# Mutating a minibinder against holo-[acyl-carrier-protein] synthase

The target is holo-[acyl-carrier-protein] synthase from Actinomycetes: MAVVGVGVDVVDVDRFAATLSRTPGIAMRLFTPAERGLARPERLAARFAAKEAVAKVLGAPPGLEWHDAEVVLATGGRPSLRIRGTVAAAAQRLDIASWHLSLTHDGGVAIAMVVAES

The starting design is a minibinder of 65 residues: SVEDIVKKFDSLGYRLEIIDFDEEGGESLYIVRFFVDKDDHSFKTLLVDDADEAEREIKAAIASQ

Modelled complex:
């Protein structure tokens, strides 16, 4: 097994929250119902960063659906990626077999780091 | 328009793509990717409501390179 790619993304939490407030439908477009249930802006910003980090690994192919890269909580609350649909198809073309995720927020920013392995 | 701003900066040699658009309740949002060094794996994503915001955010992204 080898690392296929690494992606990182940084999101300004207050700016992101302001965007969600101004455009109420965007949260539904970006996030699954489970992701939206978190409600806290720093947590939503981290999930957006995770989807963006996934896209960076994949080389920004056209047609990726936002819901197809979902941050889910494992037992104990540890975040992980559930990859399906359009994102899974793109990952398969690059021989990606597994994904690893780390999220953090501090100092007004949210950060997601993603590692993809074959 | 956001499209006109993207075209303006494209003509200056920058690579930008409008990857999504959402409109609800009379509000609009454009999701624009600004690619660094023409690398498909290196980009900054801008969420902008209108042309003025798009121009400000693209200029800021250029300045931070």
């Amino acid at each position: 097994m080898a690392v296929v790619g690494v992606g990182v993304d940084v999101v300004d939490v207050d700016r992101f929250a302001a965007t969600l407030s101004r455009t109420p439908g965007i949260a539904m477009r970006l996030f699954t119902p489970a992701e939206r249930g978190l409600a806290r802006p720093e947590r939503l910003a981290a999930r957006f960063a995770a989807k963006e980090a996934v896209a960076k690994v994949l080389g920004a192919p056209p047609g990726l659906e936002w819901h197809d890269a979902e941050v889910v909580l494992a037992t104990g609350g540890r975040p992980s990626l559930r990859i399906r649909g359009t994102v899974a198809a793109a990952a398969q073309r690059l021989d990606i077999a597994s994904w690893h995720l780390s999220l953090t927020h501090d100092g007004g920013v949210a950060i997601a780091m993603v590692v993809a392995e074959s | 328009s956001v499209e006109d701003i993207v075209k303006k900066f494209d003509s200056l040699g920058y690579r930008l793509e409008i990857i999504d658009f959402d409109e609800e309740g009379g509000e609009s949002l454009y999701i624009v990717r600004f690619f660094v060094d023409k690398d498909d794996h290196s980009f900054k994503t801008l969420l902008v409501d209108d042309a003025d915001e798009a121009e400000r955010e693209i200029k800021a992204a250029i300045a931070s390179q």

The binder lays three strands and their loops against a mostly helical site. One part of that site includes target Thr19, Arg22, Thr23, Ile26 and Arg29. Another includes target Phe48, Glu52, Ala55 and Lys56, the loop residues Gly59 and Ala60, and Trp66. All structures and outcomes described here are computed by a model that predicts structures, and none is measured.

## Arginine in place of Phe43

What happens when arginine replaces Phe43 on the binder's third strand?

Prediction: The variant ranks far worse than the starting design, which remains the running best. Phe43 rests against target Ala55, Lys56 and Ala60, and its backbone hydrogen-bonds to Lys56. With arginine, the binder cannot be placed reliably. The two alanines and the lysine's carbon chain probably suit a flat nonpolar ring much better than a flexible, charged group.

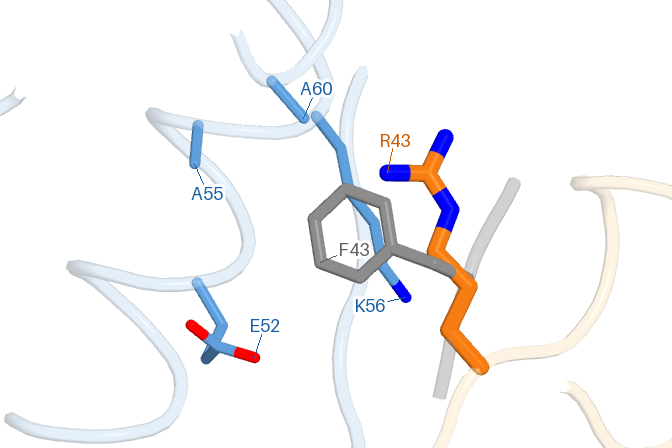
Arginine (orange, new) in place of binder Phe43 (gray, old), with target Glu52, Ala55, Lys56 and Ala60 in blue. These views use one predicted model apiece and draw its polar contacts as dashes; the text counts only contacts that most of the models share.

## Asparagine in place of Asp40

Does it matter if Asp40, in a binder loop, becomes asparagine?

Prediction: The modelled interface improves, and this variant becomes the running best. Both residues lie against target Gly59, so the contacts alone do not explain the gain. Asparagine keeps roughly the same shape without the charge, which may make it cheaper to shield from water beside the target's backbone.

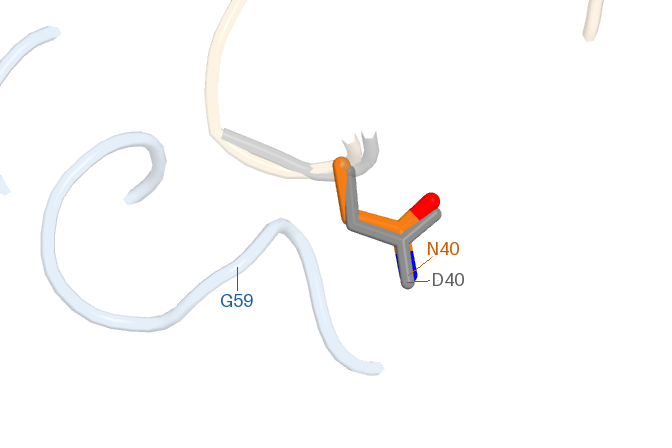
Asparagine in place of binder Asp40, beside target Gly59.

## Methionine in place of Arg33

How does the design fare with methionine in place of Arg33 on the binder's second strand?

Prediction: This mutation is predicted to weaken binding greatly and is dropped. Arg33 forms a salt bridge with target Glu52, whereas the methionine variant yields no dependable arrangement of the complex. Methionine is long and flexible but neutral, so it may leave the glutamate partly buried without a countercharge.

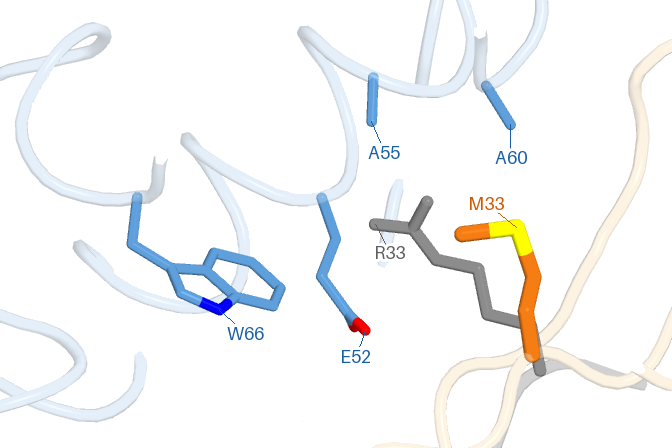
Methionine in place of binder Arg33, with target Glu52, Ala55, Ala60 and Trp66.

## Tyrosine in place of Arg33

What about tyrosine at the same binder position?

Prediction: It ranks lower than the running best, so arginine stays. The salt bridge to target Glu52 gives way to packing against target Ala60. That small nonpolar contact apparently falls short of replacing the charge pair.

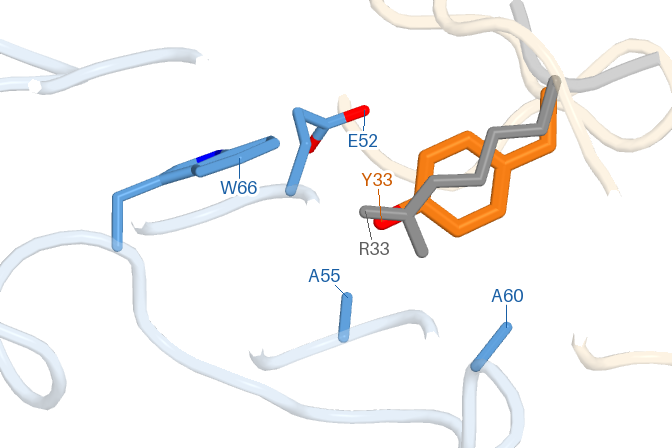
Tyrosine in place of binder Arg33, with target Glu52, Ala55, Ala60 and Trp66.

## Glutamate in place of Asn40

What follows if binder Asn40 becomes glutamate?

Prediction: The modelled interface deteriorates, and asparagine is retained. Glutamate still meets target Gly59, and binder Thr45 even gains a contact with target Phe48. Both acidic residues rank below asparagine here, which suggests that negative charge is unwelcome beside this target loop.

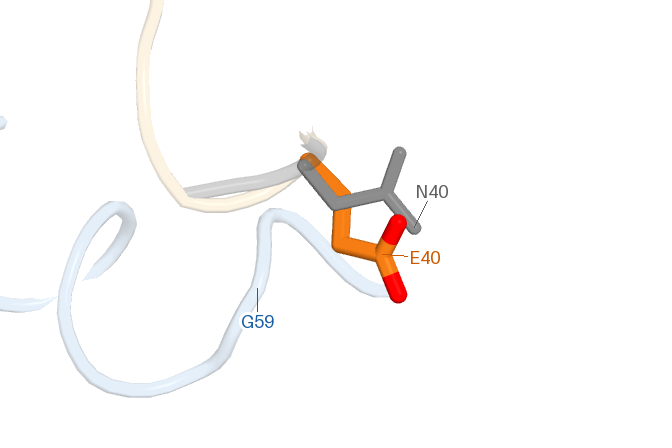
Glutamate in place of binder Asn40, beside target Gly59.

## Tyrosine in place of Phe21

What is the effect of tyrosine in place of Phe21 on the binder's first strand?

Prediction: The ranking is essentially unchanged, and the mutation is not kept. Either residue only grazes target Arg29, so the added hydroxyl probably has little to act on.

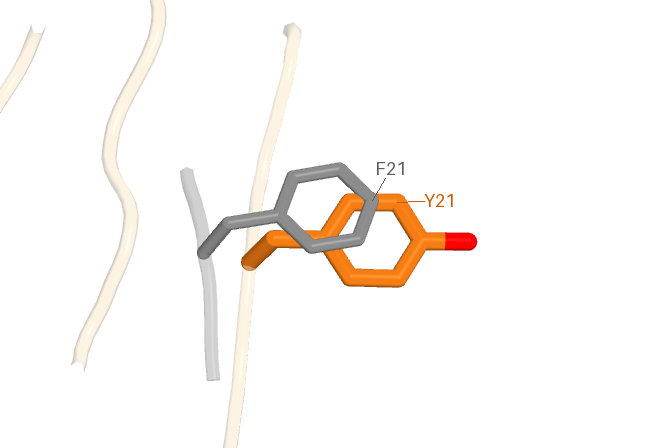
Tyrosine in place of binder Phe21, with no target residue near enough to draw.

## Aspartate in place of Arg33

How does the complex respond to aspartate in place of binder Arg33?

Prediction: The change is predicted to destabilize the complex severely, and Arg33 remains. The model finds no trustworthy placement for this variant. A short, negative side chain cannot reproduce the salt bridge to target Glu52 and may repel that residue instead.

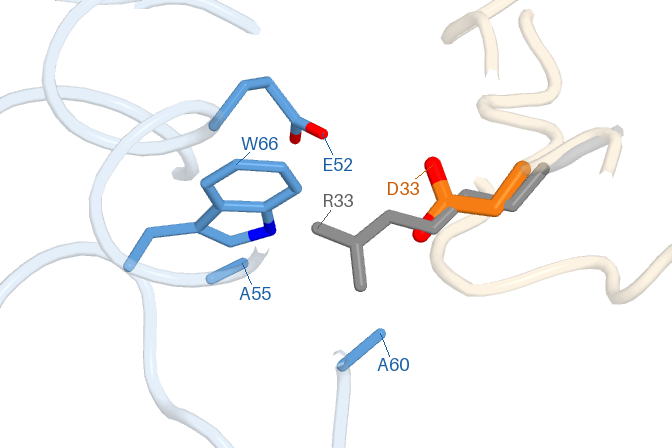
Aspartate in place of binder Arg33, with target Glu52, Ala55, Ala60 and Trp66.

## Aspartate in place of Glu27

What if Glu27, on the binder's second strand, is shortened to aspartate?

Prediction: The variant ranks about level with the running best, which keeps Glu27. Glutamate brushes target Arg22, while aspartate rests on target Thr23. The charge is preserved, and the exchange of contacts appears to matter little.

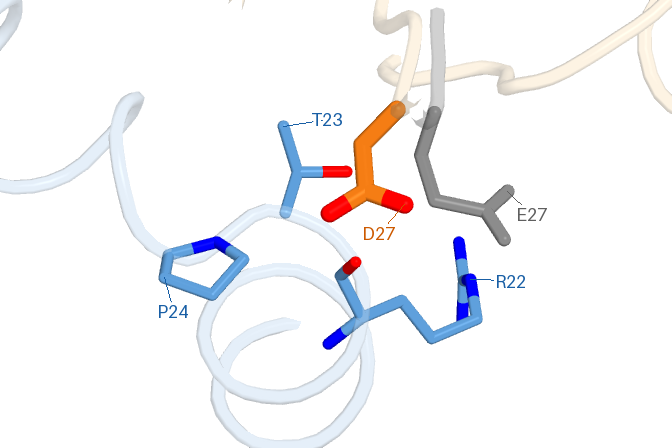
Aspartate in place of binder Glu27, near target Arg22, Thr23 and Pro24.

## Proline in place of Asn40

What does proline do in place of Asn40 in the binder's loop?

Prediction: This variant ranks far higher and becomes the running best. Proline lies against target Gly59, just as asparagine does. Elsewhere, binder Asp22 gains packing with target Thr23, and binder Thr45 with target Phe48. Binder Asp20 loses its packing against target Arg29, and binder Glu53 its salt bridge to target Arg22.

The Thr45 contact also appears with Glu40, so it is unlikely to explain the gain alone. More plausibly, proline's ring holds the loop in a suitable shape while offering the glycine a compact, uncharged surface.

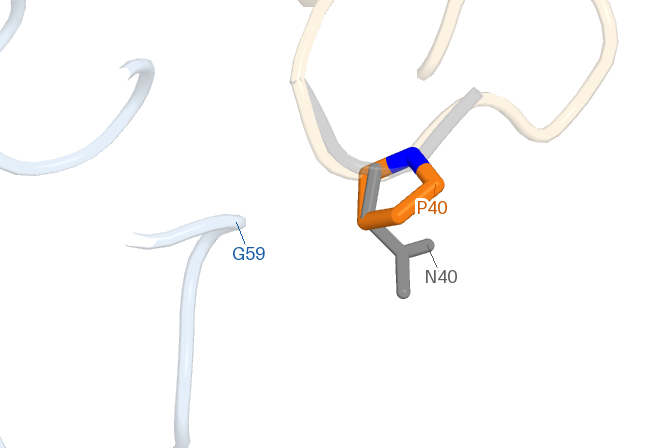
Proline in place of binder Asn40, beside target Gly59.

## Histidine in place of Phe35

How does histidine compare with Phe35 on the binder's second strand?

Prediction: The modelled interface deteriorates sharply, so phenylalanine stays. Phe35 sits against target Ala60, which histidine hardly reaches. Binder Phe43 also loses its backbone hydrogen bond to target Lys56, and binder Asp22 and Leu29 lose contact with target Thr23 and Thr19, respectively.

New contacts from binder Arg33, Leu47 and Glu53 to target Ala60, Ile26 and Arg22, in that order, do not compensate. The smaller, more polar ring probably covers Ala60 poorly and lets the sheet shift.

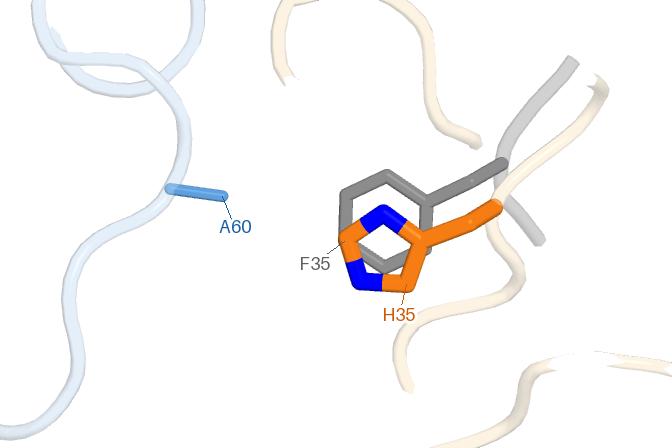
Histidine in place of binder Phe35, beside target Ala60.

## Phenylalanine in place of Pro40

Where does a variant with phenylalanine in place of binder Pro40 rank?

Prediction: It ranks far lower, and proline is kept. Both residues touch target Gly59, so the contacts offer no explanation. Nonpolar character alone seems insufficient, and the loop may depend on proline's small size, its constrained backbone or both.

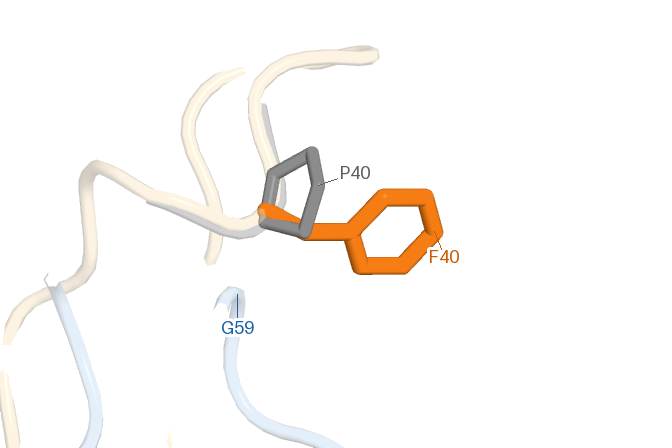
Phenylalanine in place of binder Pro40, beside target Gly59.

## Glutamate in place of Phe21

What happens when binder Phe21 becomes a charged glutamate?

Prediction: Modelled binding stays about the same, and Phe21 is retained. In the running best, its backbone hydrogen-bonds to target Arg29, whereas Glu21 makes only marginal contact with that residue. With tyrosine and glutamate both tolerated, this side chain probably contributes little to the interface.

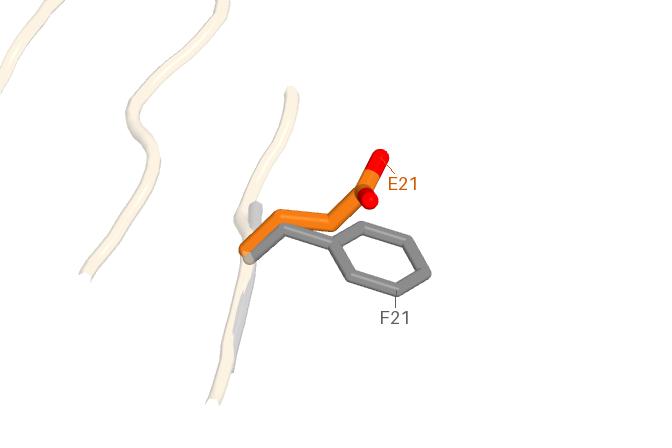
Glutamate in place of binder Phe21, with no target residue close enough to show.

## Tryptophan in place of Ile31

What comes of putting tryptophan in place of Ile31 on the binder's second strand?

Prediction: The mutation is predicted to weaken binding and is not carried forward. Isoleucine contacts target Trp66, and tryptophan reaches target Ile26, Leu30 and Phe48 as well. Binder Asp22 gains a salt bridge to target Arg29, and binder Glu24 meets target Thr23 and Pro24.

However, binder Asp22 and Leu29 both lose target Thr23, and binder Thr45 loses target Phe48. The bulky ring may make its contacts by displacing neighbours that already fit, so touching more residues need not mean fitting better.

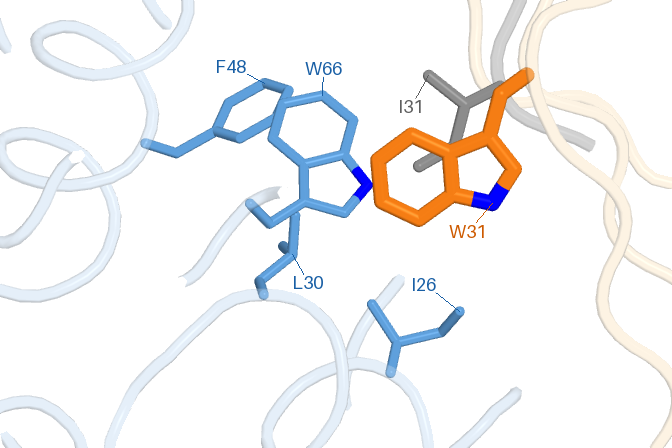
Tryptophan in place of binder Ile31, among target Ile26, Leu30, Phe48 and Trp66.

## Tyrosine in place of Asp49

How does the design respond to tyrosine in place of Asp49, in the loop after the binder's third strand?

Prediction: The mutation is predicted to stabilize the complex greatly, giving a new running best. Aspartate forms a salt bridge with target Arg22. Tyrosine instead lies against that arginine and hydrogen-bonds to target Thr23. Binder Asp22 also gains packing with target Ile26 and a salt bridge to target Arg29, while binder Glu24 meets Thr23.

An exposed salt bridge competes with water and often contributes little. Tyrosine may do more by covering the arginine with its ring while reaching a second, polar partner.

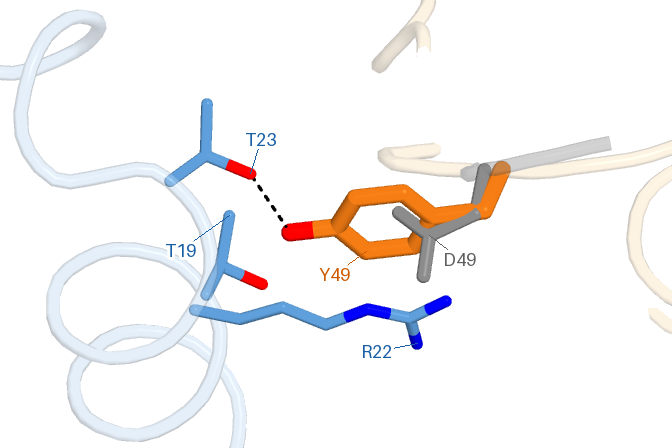
Tyrosine in place of binder Asp49, with target Thr19, Arg22 and Thr23.

## Valine in place of Ile19

Does valine in place of Ile19, on the binder's first strand, change anything?

Prediction: The ranking holds steady, and Ile19 stays. Both branched, nonpolar side chains rest on target Trp66, so isoleucine's extra carbon appears dispensable.

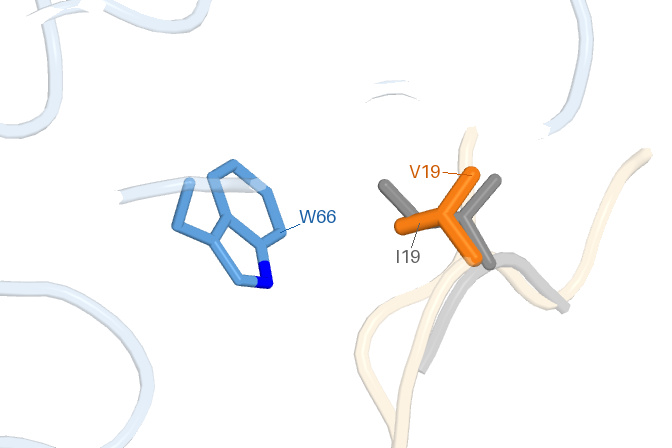
Valine in place of binder Ile19, beside target Trp66.

## Asparagine in place of Asp37

What if the binder's loop residue Asp37 becomes asparagine?

Prediction: The variant ranks much like the running best and is not adopted. Neither residue keeps a consistent contact with the target. Binder Asp22 loses its packing against target Ile26, with no evident cost. Unlike at position 40, removing this charge probably matters little because it is not held against the target.

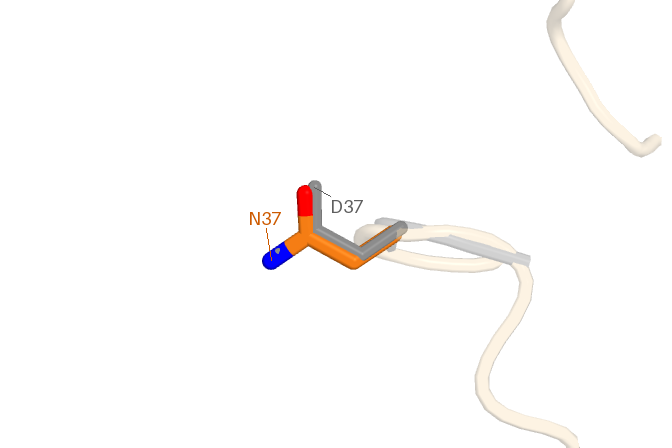
Asparagine in place of binder Asp37, with no target residue within drawing range.

## Glutamate in place of Tyr49

How does glutamate fare in place of binder Tyr49?

Prediction: It ranks worse, so tyrosine remains. Glutamate both lies against target Arg22 and forms a salt bridge with it, but the hydrogen bond to target Thr23 disappears. So do the contacts of binder Asp22 and Glu24 that arrive with tyrosine. Both acids rank below tyrosine, suggesting that this patch favors a polar aromatic residue over simple charge pairing.

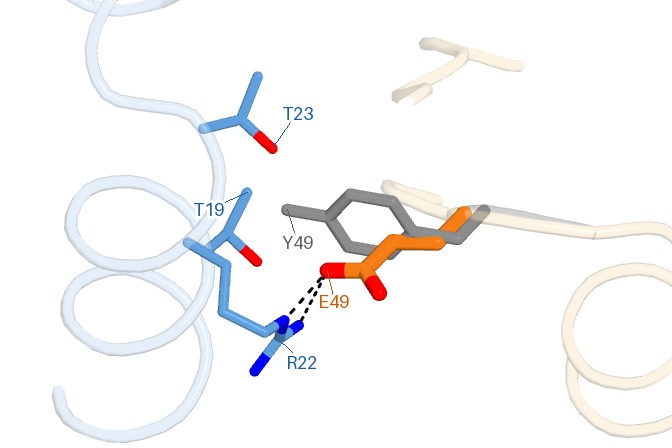
Glutamate in place of binder Tyr49, with target Thr19, Arg22 and Thr23.

## The design with Pro40 and Tyr49

The overall best design is: SVEDIVKKFDSLGYRLEIIDFDEEGGESLYIVRFFVDKDPHSFKTLLVYDADEAEREIKAAIASQ

It carries proline in place of Asp40 and tyrosine in place of Asp49. It ranks far better than the start, and its interface is predicted with confidence.

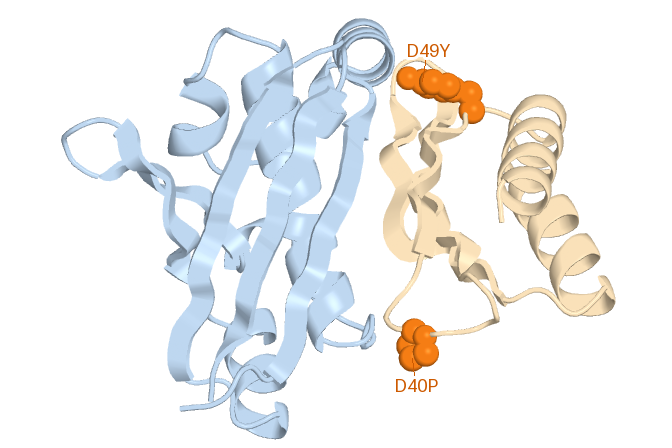
The whole final complex, with the target pale blue, the binder pale orange, and binder Pro40 and Tyr49 as orange spheres.

## What this target wants from a binder

Around target Ala55, Lys56 and Ala60, the predictions favor nonpolar rings at binder positions 35 and 43. Next to them, they favor a compact, rigid proline at 40 against target Gly59, and a long, positive arginine at 33 paired with target Glu52. At target Arg22 and Thr23, they favor tyrosine at 49, which offers both packing and a hydrogen bond. Modest branched side chains at 19 and 31 suit target Trp66.

Other contacts in the final model go untested by mutation. Binder Leu29 and Leu47 cover the area around target Thr19, binder Asp20 and Asp22 pair with target Arg29, and binder Glu53 and Glu57 pair with target Arg15. Binder His41 hydrogen-bonds to the target backbone at Lys56 and Val57, and binder Thr45 to target Glu52.

The substitutions tried at binder positions 19, 21, 27 and 37 make little difference. The predictions argue against removing or reversing the charge at 33, putting histidine at 35 or arginine at 43, placing acids at 40 or 49, and introducing bulky rings at 31 or 40.